# Reading an antibody interface, side chain by side chain

The target is a thiamine-binding protein domain-containing protein from the TACK group: MGIIIEIAVDPIGTGSTSVGDLIKQAVSVIAKRGYKYQVCAMGTVVELPSLRDIGPLLEDIHEELVKRGVKRIVSVVRIDDRRDKNESIEYKVSRVTQ

The starting binder is an antibody Fv: VH: EVQLVQSGAEVKKPGESLKISCKGSGYTSFFGDIGWVRQMPGKGLEWMGIIRHHTGDTRYSPSFQGQVTISADKSITTAYLQWSSLKASDTAMYYCARQSPTFYLDYWGQGTLVTVSS VL: DIVMTQTPLSSPVTLGQPASISCRSSQSLVHDLGFNNLSWLQQRPGQPPRLLIYDATVRESGVPDRFSGSGAGTDFTLKISRVEAEDVGVYYCMQDFQYPWTFGGGTKVEIK

Predicted structure:
Amino acid sequence: MGIIIEIAVDPIGTGSTSVGDLIKQAVSVIAKRGYKYQVCAMGTVVELPSLRDIGPLLEDIHEELVKRGVKRIVSVVRIDDRRDKNESIEYKVSRVTQ
Amino acid sequence: EVQLVQSGAEVKKPGESLKISCKGSGYTSFFGDIGWVRQMPGKGLEWMGIIRHHTGDTRYSPSFQGQVTISADKSITTAYLQWSSLKASDTAMYYCARQSPTFYLDYWGQGTLVTVSS
Amino acid sequence: DIVMTQTPLSSPVTLGQPASISCRSSQSLVHDLGFNNLSWLQQRPGQPPRLLIYDATVRESGVPDRFSGSGAGTDFTLKISRVEAEDVGVYYCMQDFQYPWTFGGGTKVEIK
Repeated sequence: MGIIIEIAVDPIGTGSTSVGDLIKQAVSVIAKRGYKYQVCAMGTVVELPSLRDIGPLLEDIHEELVKRGVKRIVSVVRIDDRRDKNESIEYKVSRVTQ
Repeated sequence: EVQLVQSGAEVKKPGESLKISCKGSGYTSFFGDIGWVRQMPGKGLEWMGIIRHHTGDTRYSPSFQGQVTISADKSITTAYLQWSSLKASDTAMYYCARQSPTFYLDYWGQGTLVTVSS
Repeated sequence: DIVMTQTPLSSPVTLGQPASISCRSSQSLVHDLGFNNLSWLQQRPGQPPRLLIYDATVRESGVPDRFSGSGAGTDFTLKISRVEAEDVGVYYCMQDFQYPWTFGGGTKVEIK
């Protein structure tokens, strides 16, 4: 029993560091925790065990970007918390591609 | 700037207990995950274990599992490494370092020299 | 455990000349997105280690641009384009791909 989230991370006022490099660093935080994820055009979709995992993950992502000189980050999290069925990224994608 | 300040050098006898500290400070509010690294005299670096700042969970290198205890007091941004019974082979320099969210060691303490001799 | 092998063990270098340090891992350090889980540390005599490079190629803030990292997978290189006196010390590679995290044995850079 778990959740699917979509995280959109928008670093603000980045100076010389490209936004693409910053997004790669944010995704590396997700990947290093062993979560199943998929990078999409507008954000990254992640399978998490529970709602309680969202806060720590966001904090780690933001802290990595702050270390890289980012002073302002806007993040949006969309949460799919389905309690009637086990859900995966693959299942959700298969429903819209059939 | 993140800074890690470790407790001072220790001279101990085999069988004694010891707890050394690593205090974090800086302009960010983020304490961070703290790893401990051993450097035996004239030798290289050995990763000992980590404590996670979010949960306080610890994970140890298999070589150090059961040999030391890593802990933290988040209220004073301090991590600890402790032995219940020191051995002469524990003589080494011990570093704390912040482990980034992707686990590379980006800020290092100055080290604490522990000497264990009879 | 992933074994990290560094060569050479010692690298005496004339001031102003380049130095090159190799690190090989017993397993690939690459995640699916192509980022590498390899960092380089410098330990000057009598000092704690200092991070130079992470993700194989990314220079840490405050590290001079004469230091560069390259490589992927299992083979990685740290280069110092023009060695200065302050670069004397021992250089370590470290993998952060798989628990437990492990270091290479170190490469001593010294001025001849």

The site is mostly helical, with target Tyr37 on a neighbouring strand. Its basic residues include Lys32, Arg33, Lys67 and Arg68, and its acidic ones include Asp60 and Glu64.

All structures and outcomes here are computed from predicted interfaces rather than measured. Binder residues are marked VH or VL and numbered sequentially along each chain. Each candidate is built from, and compared with, the best design so far, called the reference.

## The loops around target Lys32

If VL p.His31Asp and p.Asp32Glu go into CDR-L1, is the predicted complex more or less stable? More stable. VL position 31 stops resting against target Lys32, while the longer VL Glu32 reaches target Tyr37 with a new hydrogen bond. Nearby, VL Leu33 and Phe35 gain packing on target Ser28 and Gln25, respectively. Neither mutation can be credited alone, and both enter the reference.

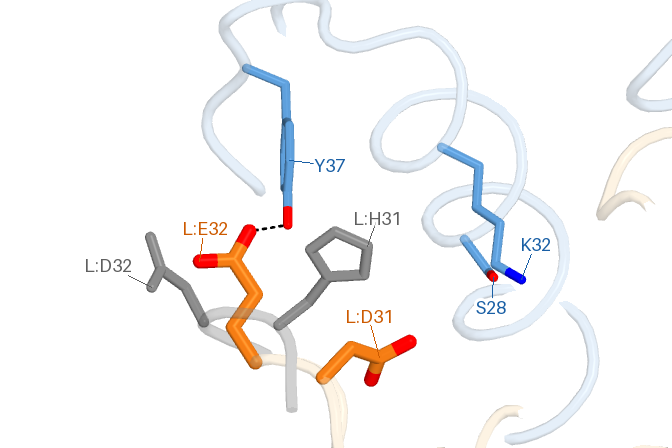
VL p.His31Asp and p.Asp32Glu, with old side chains gray, new ones orange, and target Ser28, Lys32 and Tyr37 blue. In every panel, a dashed line is a polar contact in that particular model; the description keeps to bonds found in a majority of the models.

Which word fits the predicted binding of VH p.Phe103Tyr: stronger or weaker? Neither; it is about equal. Both rings lie against target Lys32 from CDR-H3. Target Arg33 gains a hydrogen bond from the tyrosine and a salt bridge with VH Asp33, but VL Tyr54 loses its packing on target Arg68. The reference keeps phenylalanine.

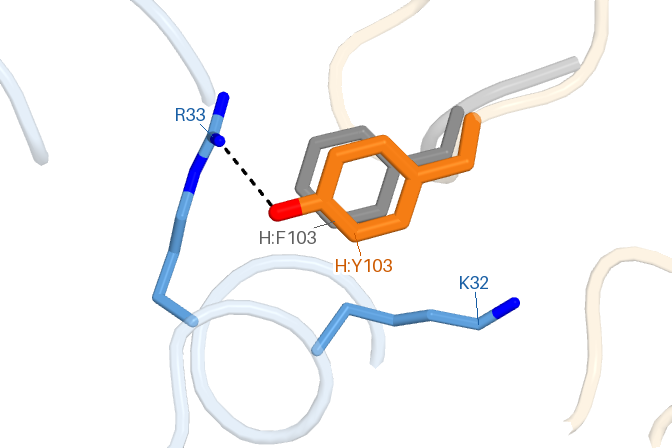
VH p.Phe103Tyr beside target Lys32 and Arg33.

Does VL p.Asp96Leu improve or worsen modelled binding? It improves it. This CDR-L3 residue gives up a salt bridge and a backbone hydrogen bond to target Lys32, which leucine only grazes. Meanwhile, VH Thr102 trades its backbone bond to that lysine for packing and a hydrogen bond with target Glu64. That shift may help, though the contacts do not clearly explain the gain. Leucine is carried forward.

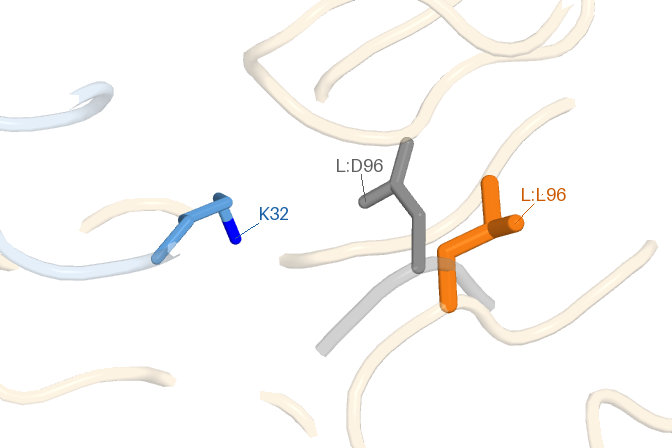
VL p.Asp96Leu beside target Lys32.

## CDR-H3 along the helices

With VH p.Arg98Gly and p.Tyr107Asp, is the computed complex more or less stable? Far less stable. In the reference, VH Arg98 sits near the like charge of target Lys67, which VH Tyr107 brushes. Removing a positive charge and adding an acid looks suitable, yet the candidate has no reliable placement on the target, so contacts cannot explain the result.

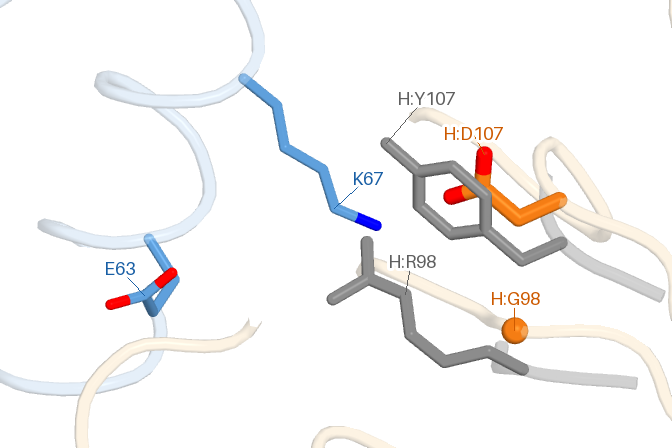
VH p.Arg98Gly and p.Tyr107Asp with target Glu63 and Lys67.

Is binding expected to be stronger or weaker with VH p.Tyr104Glu? Weaker. The tyrosine hydrogen-bonds to target Glu64, whereas glutamate only skims target Lys67. VH Thr102 also loses its bond to target Glu64, although other loop residues gain packing. An acid is probably a poor substitute for a hydrogen-bond donor facing another acid.

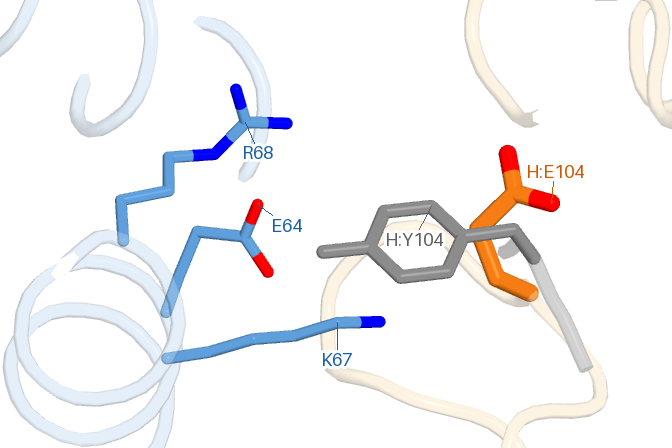
VH p.Tyr104Glu with target Glu64, Lys67 and Arg68.

Can you tell whether VH p.Phe103Ser improves or worsens predicted binding? It worsens it. Serine hardly reaches target Lys32, and VH His54 loses its hydrogen bond to target Asp60. Since tyrosine is tolerated here, the useful feature seems to be a ring covering the lysine's hydrocarbon stem.

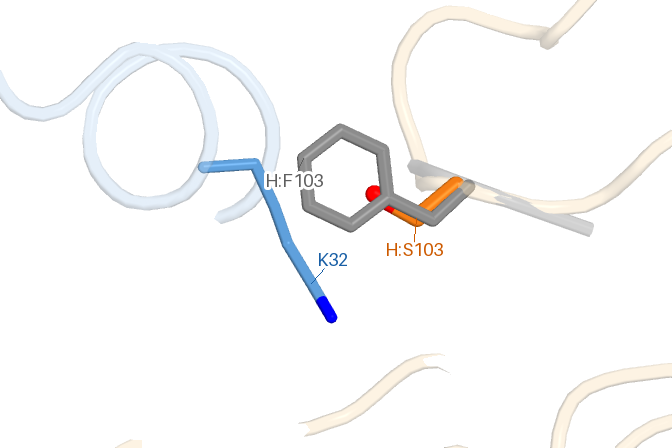
VH p.Phe103Ser beside target Lys32.

## The VH loops around target Asp60 and Glu64

Do VH p.His54Tyr and p.Pro101Tyr make the modelled complex more or less stable? Much less stable. VH His54, in CDR-H2, packs against target Pro56 and Glu59 and hydrogen-bonds to target Asp60 and the Pro56 backbone. VH Pro101, in CDR-H3, rests on target Val29 and Asp60. Larger rings might crowd these spots, but no dependable arrangement emerges to show it.

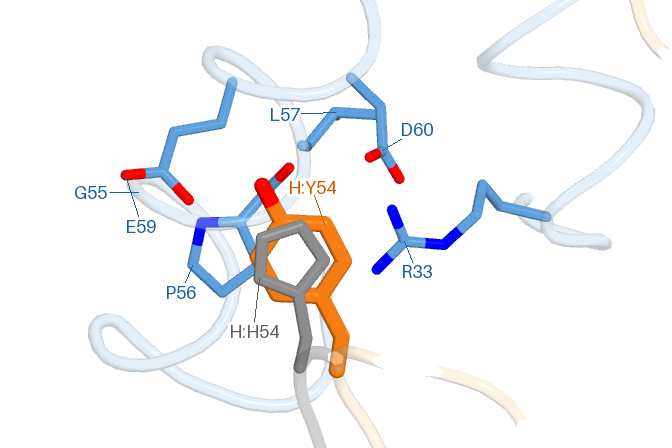
VH p.His54Tyr, laid onto the reference's pose, near target Arg33, Pro56, Glu59 and Asp60.

Is predicted binding stronger or weaker with VH p.Phe31Ser and p.Phe103Ser? Weaker. In CDR-H1, VH Phe31 lies against target Glu59 and Glu63, which serine merely brushes. VH Ser103 keeps no lasting hold on target Lys32. That second mutation is unfavorable alone, so the cost of the first remains uncertain.

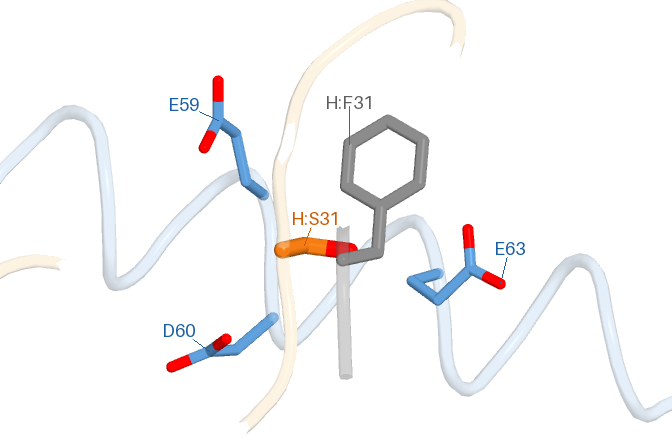
VH p.Phe31Ser with target Glu59, Asp60 and Glu63.

Do VH p.Arg52Tyr and p.Phe103Gly improve or worsen computed binding? They worsen it greatly. Replacing VH Arg52 in CDR-H2 removes a like charge near target Arg33, but neither new residue steadily touches the target. The packing against target Lys32 disappears, as does the bond from VL Glu32 to target Tyr37. Glycine may also loosen CDR-H3, though the two mutations' effects cannot be separated.

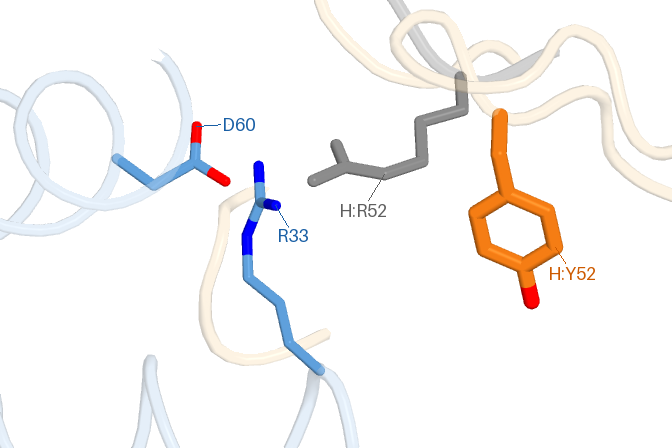
VH p.Arg52Tyr with target Arg33 and Asp60.

If the binder takes VH p.Thr102Asp and p.Tyr107Leu, is the predicted complex more or less stable? Far less stable. VH Thr102 nestles among target Ser28, Val29, Lys32 and Glu64, hydrogen-bonding to the last, while VH Tyr107 just reaches target Lys67. Aspartate could repel target Glu64, but this is an inference, since the double mutant has no trustworthy bound structure.

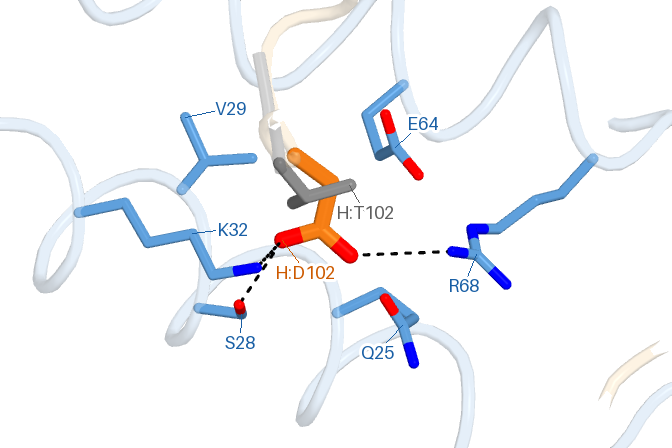
VH p.Thr102Asp among target Ser28, Val29, Lys32 and Glu64.

## CDR-L1 and the VH loops

Should we expect stronger or weaker binding from VL p.Glu32Trp with p.Phe35Ser? Much weaker. Tryptophan replaces the hydrogen bond to target Tyr37 with packing. VL Phe35 spreads across target Lys24, Gln25 and Ser28, whereas serine only grazes the lysine. VH His54 also loses its bond to target Asp60. Either mutation could drive the decline.

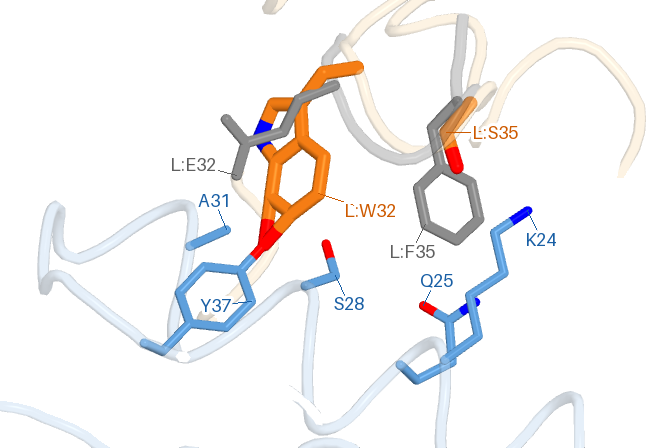
VL p.Glu32Trp and p.Phe35Ser with target Lys24, Gln25, Ser28 and Tyr37.

Does VH p.Pro101His help or harm modelled binding? It harms it severely. Proline fits against target Val29 and Asp60, and with histidine the binder cannot be placed with confidence. The earlier candidate carrying tyrosine here fares similarly, suggesting that the position needs proline's compactness, its restraint on the loop, or both.

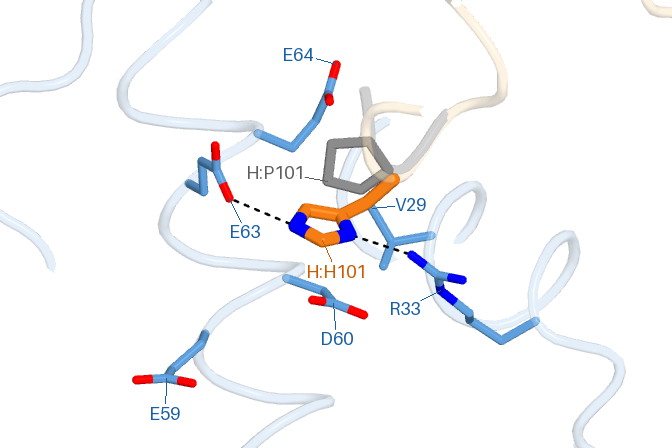
VH p.Pro101His with target Val29, Arg33, Asp60 and Glu64.

Is the computed complex more or less stable with VH p.His54Tyr and p.Phe103Asp? Far less stable. VH Tyr54 still touches target Pro56 and bonds to target Glu59, but lacks histidine's bonds to target Asp60 and the Pro56 backbone. VH Asp103 scarcely meets target Lys32, so the ring's packing is lost with no salt bridge in return.

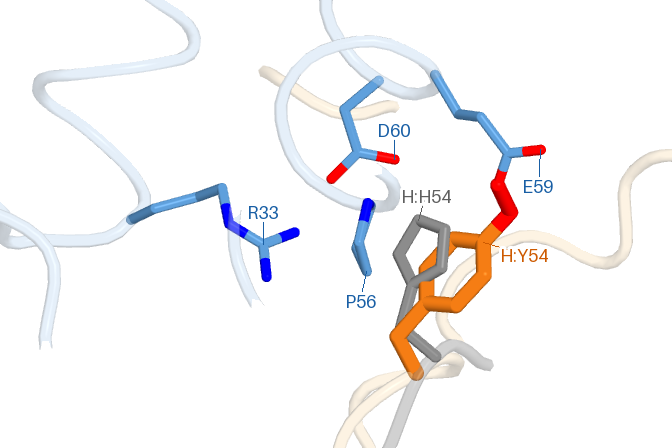
VH p.His54Tyr with target Arg33, Pro56, Glu59 and Asp60.

Which describes predicted binding with VH p.Arg52Phe and VL p.Phe35Gln: stronger or weaker? Stronger. VH Phe52 makes no lasting contact, but the positive charge near target Arg33 is gone. VL Gln35 still packs against target Lys24 and adds hydrogen bonds to target Gln25 and Ser28, polar partners that suit an amide. Elsewhere, VH His53 takes over from VH His54 in bonding to target Asp60, and VH Thr102 gains a bond to target Arg68. Either mutation may contribute, and both join the reference.

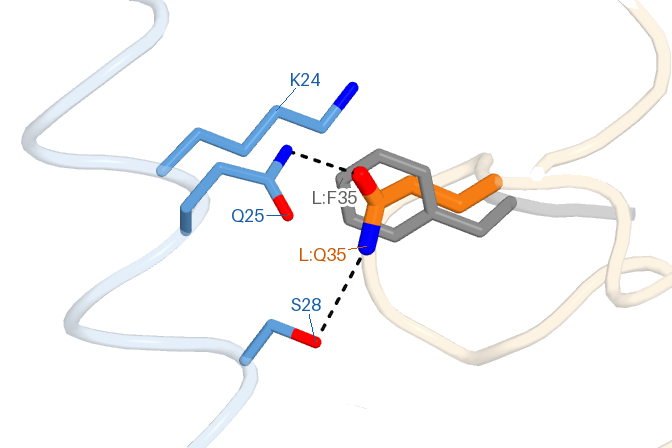
VL p.Phe35Gln with target Lys24, Gln25 and Ser28.

## The target surface from Pro56 to Arg68

Do VH p.Arg98Tyr and VL p.Tyr54Glu improve or worsen predicted binding? They worsen it sharply. VH Arg98 has no steady target partner in the reference, and the framework residue VL Tyr54 only brushes target Arg68. The candidate yields no convincing complex, a result these sparse contacts do not explain.

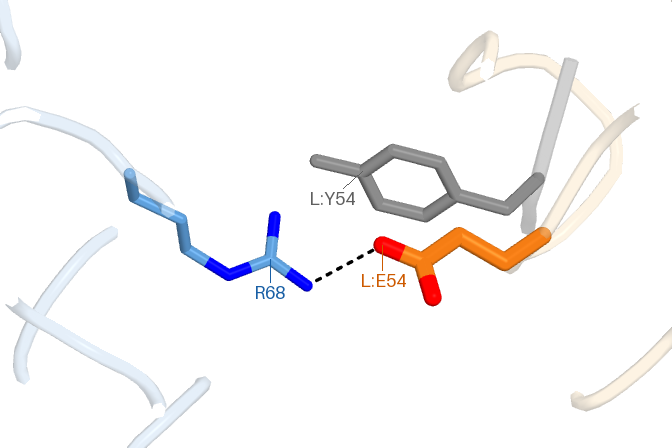
VL p.Tyr54Glu beside target Arg68.

With VH p.Tyr104Leu and p.Asp106Gln, is the modelled complex more or less stable? Much less stable. Leucine's side chain cannot reproduce the hydrogen bond from VH Tyr104 to target Glu64, and neutral glutamine cannot replace the salt bridge from VH Asp106 to target Lys67. Both losses are plausible causes, although the candidate's placement is too uncertain to inspect.

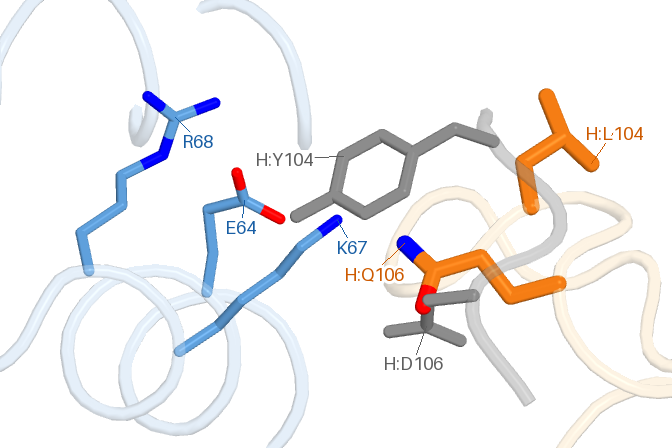
VH p.Tyr104Leu and p.Asp106Gln with target Glu64, Lys67 and Arg68.

Is computed binding stronger or weaker with VH p.Tyr104Ser and p.Tyr107Leu? Far weaker. In this reference, VH Tyr104 hydrogen-bonds to target Glu64 and VH Tyr107 to target Lys67. Serine probably lacks the reach, and leucine has no polar side-chain group. No reliable bound structure is available to check either idea.

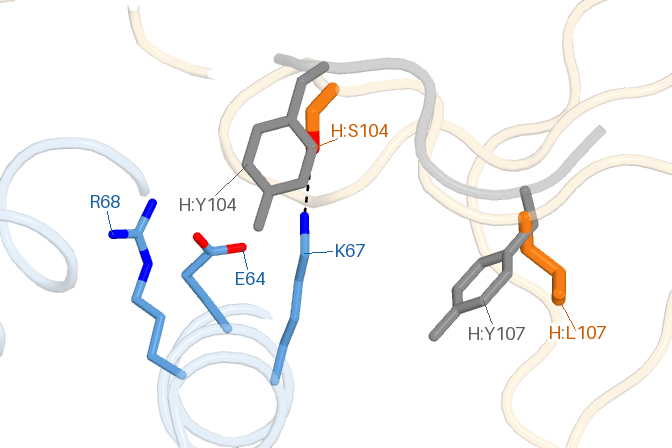
VH p.Tyr104Ser and p.Tyr107Leu with target Glu64, Lys67 and Arg68.

Can you tell whether VH p.His54Trp with p.Tyr104Gly improves or worsens expected binding? It worsens it greatly. VH His54 lies against target Arg33 and Pro56, where tryptophan may be too bulky, and glycine removes the side chain that reaches target Glu64. The binder's position is unresolved, and neither mutation can be singled out.

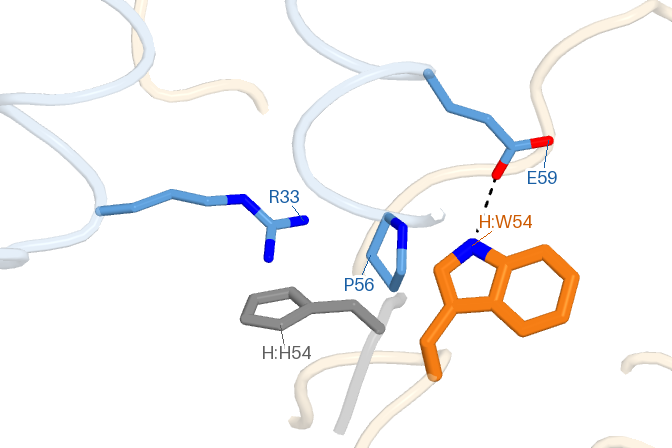
VH p.His54Trp with target Arg33, Pro56 and Glu59.

## The whole interface

The best design carries VH p.Arg52Phe with VL p.His31Asp, p.Asp32Glu, p.Phe35Gln and p.Asp96Leu. Its interface is confidently modelled, and its predicted binding is far better than that of the starting binder.

Its sequence is: VH: EVQLVQSGAEVKKPGESLKISCKGSGYTSFFGDIGWVRQMPGKGLEWMGIIFHHTGDTRYSPSFQGQVTISADKSITTAYLQWSSLKASDTAMYYCARQSPTFYLDYWGQGTLVTVSS VL: DIVMTQTPLSSPVTLGQPASISCRSSQSLVDELGQNNLSWLQQRPGQPPRLLIYDATVRESGVPDRFSGSGAGTDFTLKISRVEAEDVGVYYCMQLFQYPWTFGGGTKVEIK

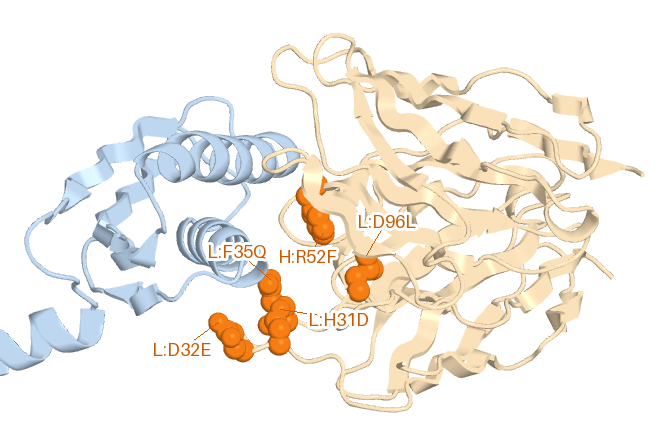
The final complex, with the target pale blue, the binder pale orange, and side chains that differ from the start as orange spheres.

The predictions favor a CDR-H3 with compact VH Pro101 against target Val29 and Asp60, an aromatic ring at VH position 103 against target Lys32, and neutral hydrogen-bond donors, VH Thr102 and Tyr104, facing target Glu64. In CDR-H2, the favored design has an uncharged VH position 52, with VH His53 and His54 meeting target Asp60, Arg33 and Pro56.

Around this core, binder acids pair with target bases: VH Asp106 and VL Glu60 with Lys67, VL Asp55 with Arg68, and VL Asp31 with Lys32. Long polar side chains appear to suit CDR-L1, where VL Glu32 bonds to target Tyr37 and VL Gln35 to target Gln25 and Ser28, though neither is tested alone.

The predictions disfavor a bulky ring at VH position 101, loss of the ring at VH 103, and the tested replacements of VH Tyr104. Enlarging VH His54 or replacing VH Arg98 also looks risky, on evidence from paired mutations only. Charge pairing alone is an unreliable guide, since leucine is favored at VL position 96 over an aspartate that forms a salt bridge.